# Side-chain replacements in a minibinder for a methyl-accepting transducer domain

The starting design is a 65-residue minibinder of two helices joined by a loop. It lies along the mostly helical surface of a methyl-accepting transducer domain-containing protein from Gammaproteobacteria.

Target sequence: MSKQSDIIGSIVQTIRGIADQTNLLALNAAIEAARAGEHGRGFAVVADEVRSLAARTSQATVEIVEVVRKNHDLSTSAVTSMQSSLSRTGLGVELANEAGEVILEIQQGSRHVVDAISQFNSTLQLQ

Starting binder: MSEEVIEKIEEISEKLEDIGDVINKYDEEFKKTGKLNEKEYYEEVMSLKDEILKLLKEIGELLAQ

A model of the two together, with the target as the first chain:
């Protein structure tokens, strides 16, 4: 597992924490403004926008983490597939070498047969 | 690609902290004076929000490549 995946996960977790803290600050300011009456209504409007932003940011970071993990899994699968292909190619080369050895054995055996036939034919001609 | 994404994520983190600082600034001013410049407060927060949304869009574009 790459250290970059751990780093991205840590940063995303930090962003979620900061977004939550910012949301709480906005909420606390809105509560204090409510106690001050109409003069604090601007804090309530901003608190709603900050809460919405925190939620959208948190959701976006979840999606980013999921995309990063999916891309990592796809890369790992591609490497595994390439390693399997290389292994199968190596087996093919090994089988071709073994087939070549058998062909040479057949050639040697065939030469022995031809020699035996030639020797037999020579014997008959002297007859 | 991961380095550029990490940099943009760090920028988002900084801008979220800046929003917290803006909230604290105006809260302290309100406690001291009883007055809130609502237009200025709203504009400062929304500017930082827009920057964060732009950064999120840029990350999405980088991940789609």
């Amino acid at each position: 597992m790459s250290k970059q995946s751990d780093i991205i996960g840590s940063i995303v977790q930090t962003i979620r924490g900061i977004a939550d803290q910012t949301n709480l600050l906005a909420l606390n300011a809105a509560i204090e403004a409510a106690r001050a009456g109409e003069h604090g209504r601007g804090f309530a409007v901003v608190a709603d926008e900050v809460r919405s932003l925190a939620a959208r940011t948190s959701q976006a970071t979840v999606e980013i983490v999921e995309v990063v993990r999916k891309n990592h899994d796809l890369s790992t699968s591609a490497v595994t597939s390439m390693q399997s292909s290389l292994s199968r190619t190596g087996l093919g080369v090994e089988l071709a070498n073994e087939a070549g050895e058998v062909i040479l054995e057949i050639q040697q055996g065939s030469r022995h047969v031809v020699d035996a036939i030639s020797q037999f034919n020579s014997t008959l001609q002297l007859q | 690609m991961s380095e550029e994404v990490i940099e943009k994520i760090e920028e988002i983190s900084e801008k979220l902290e800046d929003i917290g600082d803006v909230i604290n600034k105006y809260d302290e001013e309100f406690k001291k004076t009883g007055k809130l410049n609502e237009k200025e407060y709203y504009e400062e927060v929304m500017s930082l929000k827009d920057e964060i949304l732009k950064l999120l869009k840029e990350i999405g574009e980088l991940l789609a490549q």

The binder's first helix runs from target Q4 past I15 and T22 to A36. Near the turn, binder F30 and L36 meet the region around target F43. The second helix returns along target V46, L53, A60 and I64. The interface is largely nonpolar, though binder K31 and K49 form salt bridges with target E32 and E49, respectively.

All structures and binding changes here are computed predictions, unconfirmed by measurement. Each mutant is built on the current lead and compared with it, beginning with the starting design.

## 1. L56F

With L56F, predicted affinity rises sharply. In the binder's second helix, leucine reaches only target A60, whereas phenylalanine also covers T57 and I64. Alanine's small side chain probably leaves room that a broad ring fills well. This mutant becomes the current lead.

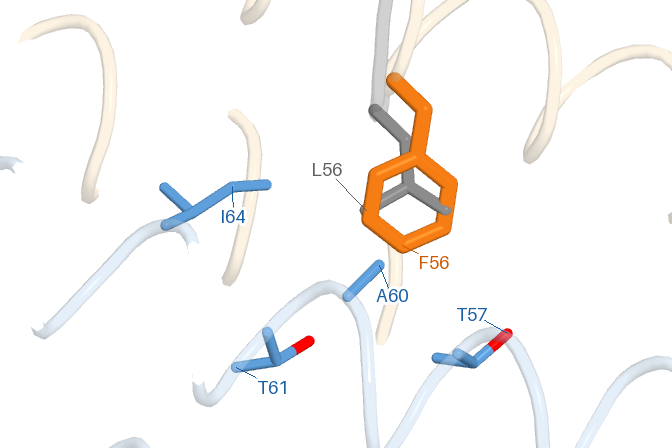
L56F beside target T57, A60, T61 and I64, with the old side chain gray, the new one orange and target residues blue. The close-ups each come from a single predicted structure, whose polar contacts are dashed; the text follows the consensus of the predictions, so the two can differ.

## 2. E10F+S13W

E10F+S13W is predicted to diminish binding severely. In the lead's first helix, E10 grazes target I11 and S13 rests against target I15. The mutant has no reliable modelled placement, so its contacts are unknown. The added rings may crowd the helices, but neither can be blamed individually.

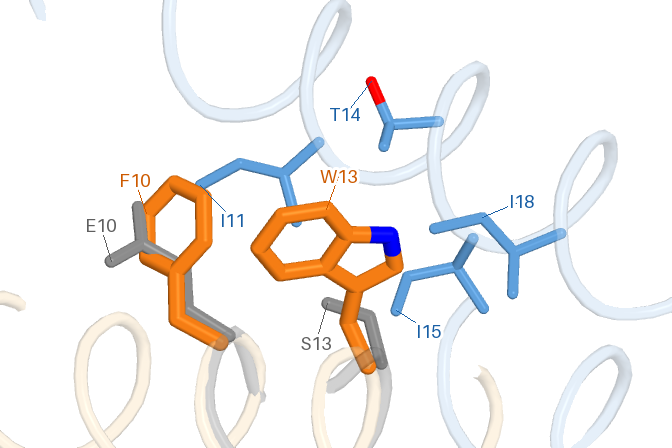
E10F+S13W overlaid on the lead's pose, near target I11, T14, I15 and I18.

## 3. V45L

The predicted effect of V45L is strongly negative. Binder V45 sits against target V46, and with leucine the complex cannot be modelled with confidence. Both side chains are nonpolar, so shape is the likely issue: this spot may suit a short, branched residue.

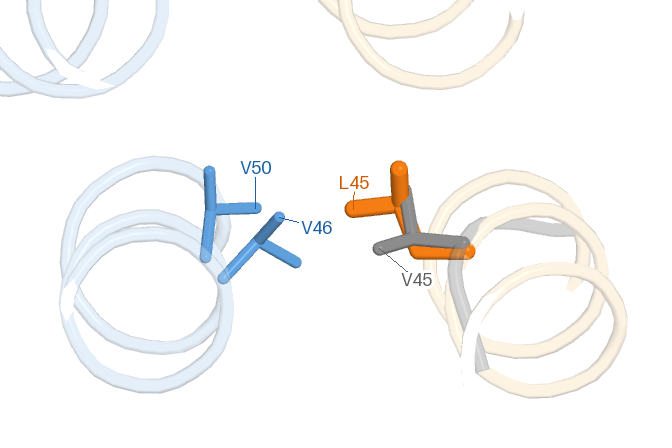
V45L superimposed on the lead's pose, with target V46 and V50.

## 4. Y42M

Predicted affinity falls with Y42M. The binder's tyrosine lies against target V45, and methionine keeps that contact while adding target V46. The contacts do not explain the decline, although a rigid ring may cover this surface better than a flexible chain. Y42 stays.

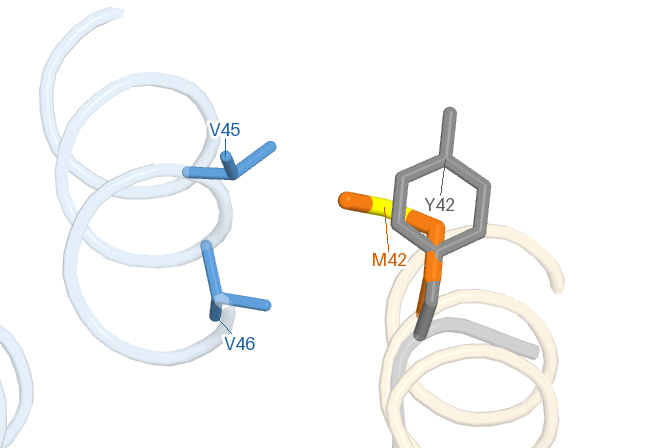
Y42M next to target V45 and V46.

## 5. S2Q+Y26M

For S2Q+Y26M, predicted affinity drops steeply. These replacements lie at opposite ends of the first helix, where S2 hydrogen-bonds to target Q4 and Y26 leans on target F43. No dependable pose emerges for the mutant, and the loss cannot be assigned to either position.

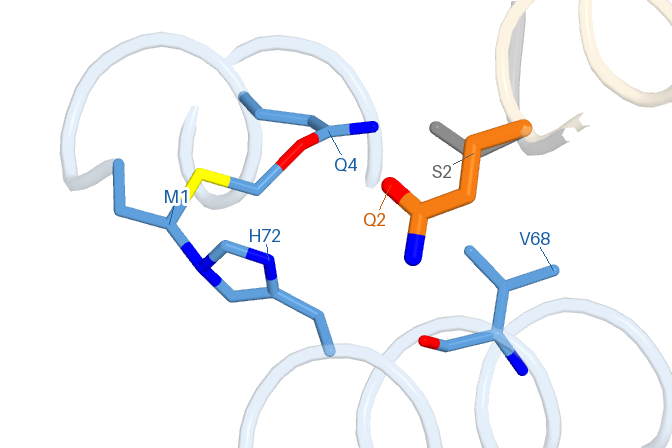
S2Q overlaid on the lead's pose, near target M1, Q4, V68 and H72.

## 6. I59F

I59F has a large negative predicted effect. Binder I59 meets target I64 a helical turn beyond F56, and the mutant's position on the target is too uncertain to interpret. A second ring here may need more room than the bulky target isoleucine allows.

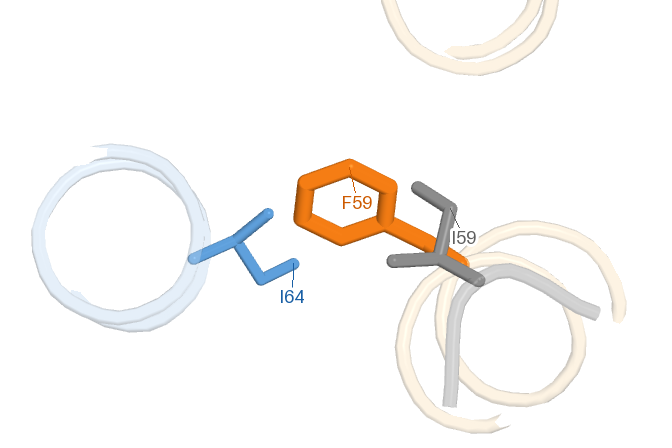
I59F placed on the lead's pose beside target I64.

## 7. I6D+L53F

I6D+L53F is predicted to diminish binding greatly. In the lead, binder I6 contacts target I11, while binder L53 only brushes target R56. The mutant yields no trustworthy arrangement. Burying aspartate against a nonpolar surface is generally costly, but the new phenylalanine could also contribute.

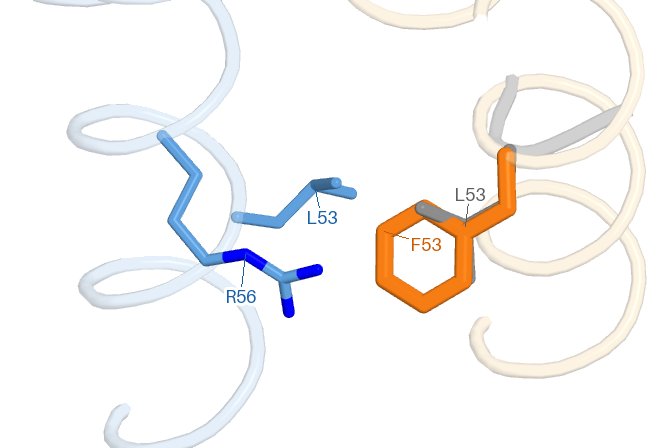
L53F superimposed on the lead's pose, with target L53 and R56.

## 8. Y41V

Y41V leaves predicted affinity about the same. Early in the second helix, tyrosine touches target G42, F43 and V46, and valine retains the latter two. Contacts shift elsewhere, with binder L16 gaining target A54 and T57 while binder I9 loses target I15. These shifts may offset one another, and the lead keeps Y41.

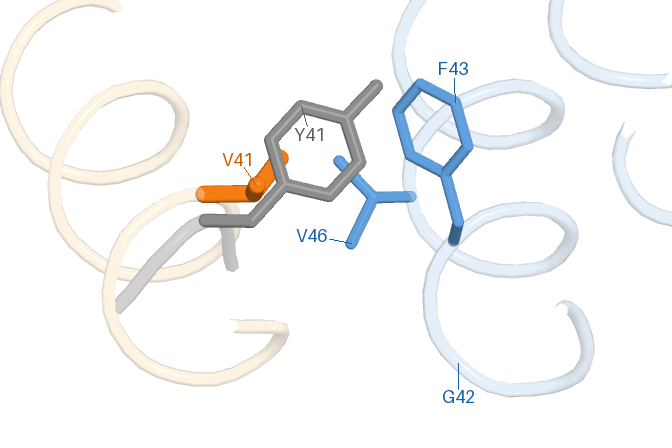
Y41V among target G42, F43 and V46.

## 9. L16W

L16W is predicted to boost binding. Midway along the first helix, leucine contacts target I18 and A19, with a backbone hydrogen bond to T22. Tryptophan gives up I18 and that bond but spans target A19, T22, V50, L53, A54 and T57, and hydrogen-bonds to T57.

The indole ring thus bridges two helical stretches of the target, probably using space above the alanines. Some contacts near the binder's turn disappear, including Y26 with target F43. This mutant, carrying L16W+L56F, becomes the current lead.

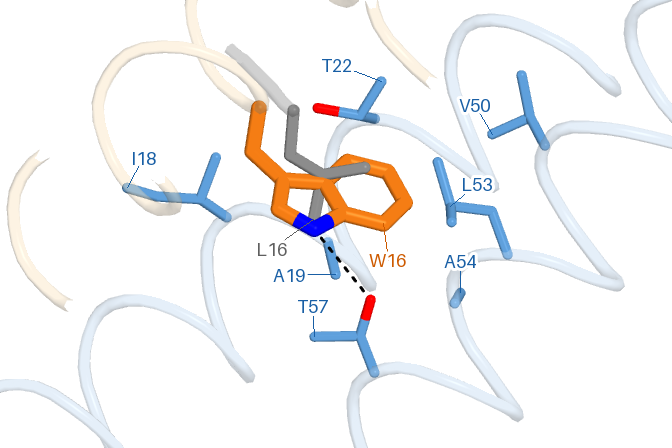
L16W with target I18, A19, T22, V50, L53, A54 and T57.

## 10. S2N

The predicted effect of S2N is neutral. Serine at the binder's tip hydrogen-bonds to target Q4, whereas asparagine makes only glancing contact. That bond appears to contribute little, perhaps because water competes for it. S2 stays.

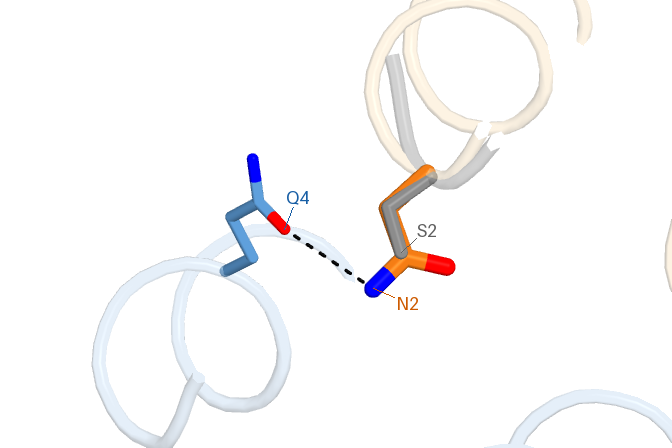
S2N beside target Q4.

## 11. E38Q

With E38Q, predicted affinity holds steady. Binder E38, early in the second helix, hydrogen-bonds to target H39 and touches G42. Glutamine keeps only the G42 contact, and binder L36 also loses its hold on H39. New contacts, such as binder F30 with target G40, may compensate. The charge seems dispensable, but the replacement is not adopted.

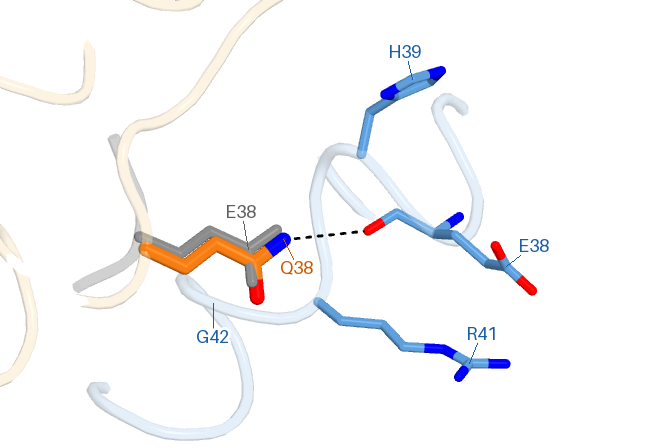
Binder E38Q near target E38, H39, R41 and G42.

## 12. Y41V

On the lead that now contains W16, Y41V lowers predicted affinity. Valine touches target F43 and V46 just as tyrosine does, but binder F30 loses target H39 and F43, and binder L36 loses its backbone hydrogen bond to H39. Despite gains elsewhere, the turn may be less well seated. A replacement that is neutral in one design can evidently carry a cost in another.

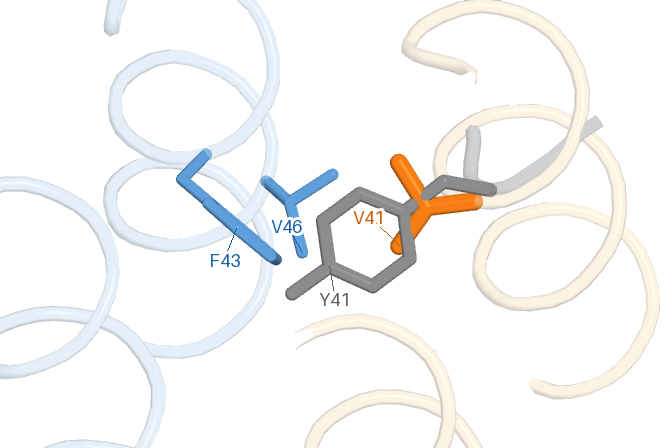
Y41V with target F43 and V46, the earlier binder overlaid on the new pose.

## 13. Y26L

Y26L has a negative predicted effect. Tyrosine only skims target F43 in this lead, and leucine makes fuller contact. However, binder L36 and E38 both lose their hydrogen bonds to target H39. Similar losses are tolerated in mutant 11, so the contacts do not fully account for the decline. Y26 stays.

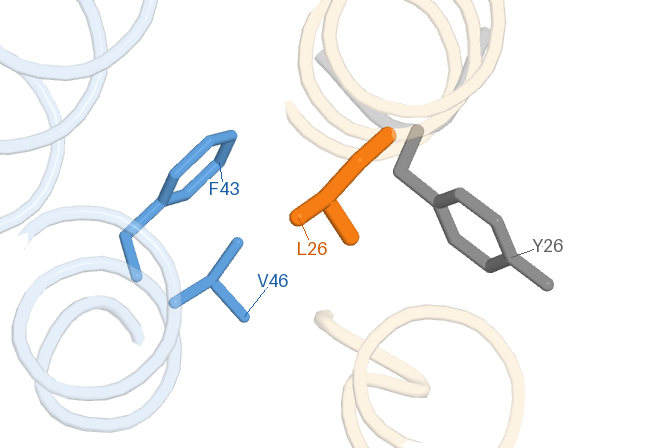
Y26L near target F43 and V46.

## 14. I9Y+Y42H

Predicted affinity falls for I9Y+Y42H. At binder position 9, tyrosine retains target I11 and trades I8 for I15 and I64. At position 42, histidine largely withdraws from target V45 and V46. Poorer cover of those valines would fit the decline also seen with Y42M, but this pair does not isolate the cause.

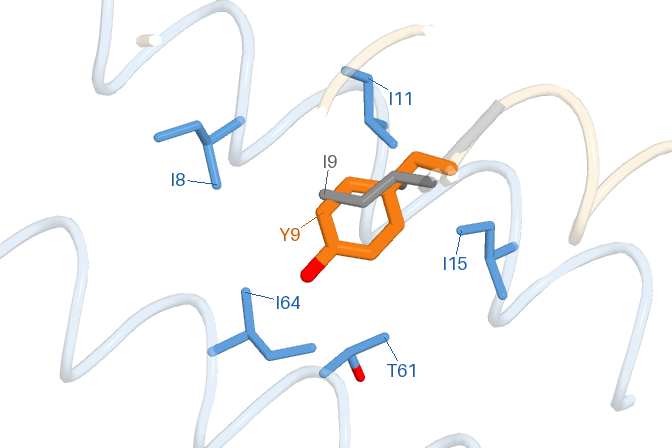
I9Y among target I8, I11, I15, T61 and I64.

## 15. F56R

F56R is predicted to diminish binding drastically. The lead's phenylalanine lies across target T57, A60, T61 and I64, while the arginine mutant has no credible modelled pose. A positive charge probably suits this uncharged patch poorly, especially with target R56 nearby. Together with L56F, this points to a preference for a broad nonpolar side chain.

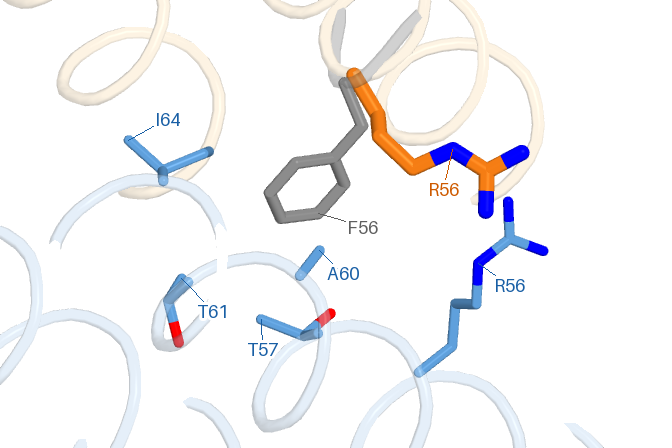
Binder F56R overlaid on the lead's pose, with target R56, T57, A60, T61 and I64.

## 16. I9L+D27Y

With I9L+D27Y, predicted affinity rises. Leucine preserves isoleucine's contacts with target I8 and I11 and adds V12 and I15. Binder D27 touches target A29 and lies near the similarly charged E32; tyrosine removes that pairing and contacts target A29, E32 and F43.

Binder K31 loses its salt bridge to target E32, and binder L36 loses target H39. Better packing and reduced repulsion could both outweigh these costs, though neither replacement is tested alone. Both join the current lead.

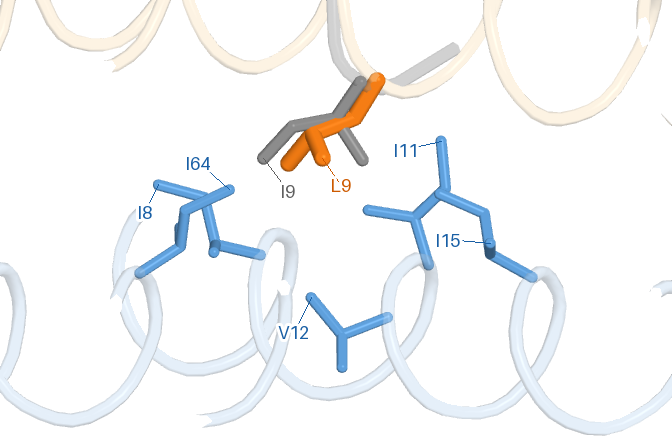
I9L with target I8, I11, V12, I15 and I64.

## 17. F30M

F30M makes little difference to predicted affinity. At the end of the first helix, methionine keeps phenylalanine's contacts with target A33, H39 and F43 but loses A36 and G40. Binder G34 and L36 gain backbone hydrogen bonds to target H39, possibly balancing the loss. F30 stays.

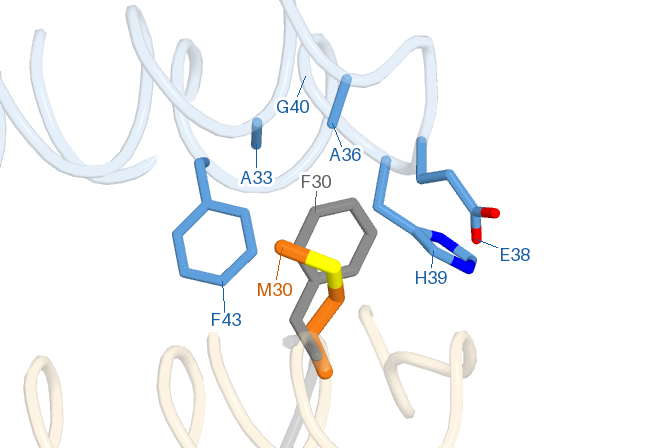
F30M near target A33, A36, H39, G40 and F43.

## 18. Y41L

Predicted affinity is essentially unchanged by Y41L. Leucine retains target F43 and V46 but loses G42, while binder I23 gains target V46 and binder Y26 gains target F43. The aromatic ring appears optional here, although valine's mixed results caution against shrinking it further. The lead keeps Y41.

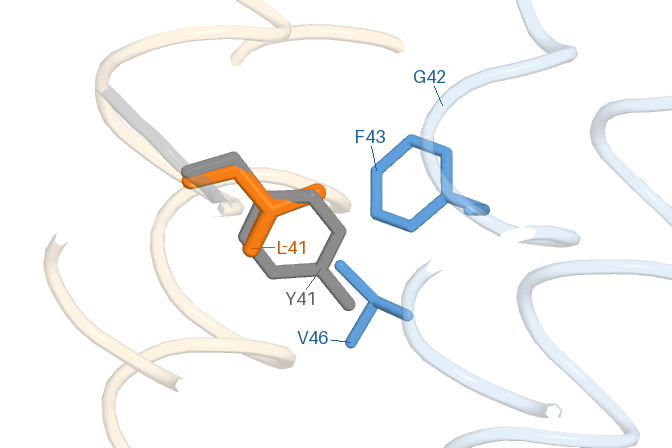
Y41L beside target G42, F43 and V46.

## The resulting design

The best design overall is mutant 16, carrying I9L+L16W+D27Y+L56F. Its interface is modelled with confidence, and its predicted affinity is far above that of the starting design.

Final binder: MSEEVIEKLEEISEKWEDIGDVINKYYEEFKKTGKLNEKEYYEEVMSLKDEILKLFKEIGELLAQ

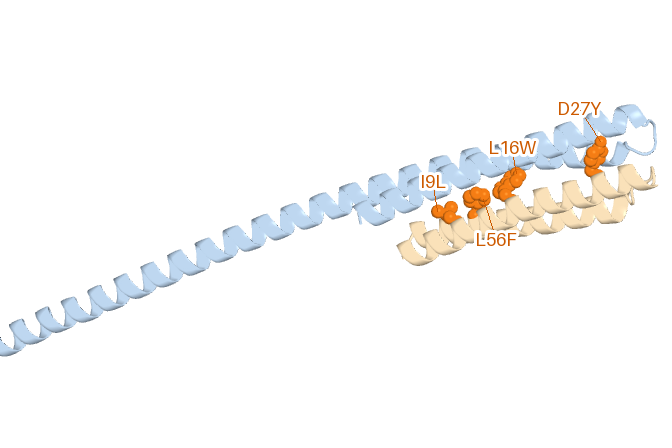
The whole final complex, with the target pale blue, the binder pale orange and side chains that differ from the start as orange spheres.

## What this target wants

The predictions favor large aromatic side chains where the target presents small residues. The clearest cases are binder F56 over target A60, reaching T57 and I64, and binder W16 between target A19 and A54, hydrogen-bonding to T57. Binder L9 against target I8, I11, V12 and I15, and binder Y27 beside target E32 and F43, are favored as a pair.

Where the binder meets branched target residues, the predictions favor keeping the existing fit: binder V45 against target V46, binder I59 against target I64, and binder Y42 over target V45 and V46. Binder Y26 is also preferred to leucine. Near target F43, binder position 30 accepts phenylalanine or methionine, and position 41 accepts tyrosine or leucine. The side-chain hydrogen bonds of binder S2 and E38 appear less important.

The modelled results argue against arginine at binder position 56, leucine at 45, phenylalanine at 59, and valine at 41 once W16 is present. They also disfavor E10F+S13W, S2Q+Y26M, I6D+L53F and I9Y+Y42H as combinations. Added bulk seems to help only where the target leaves room for it.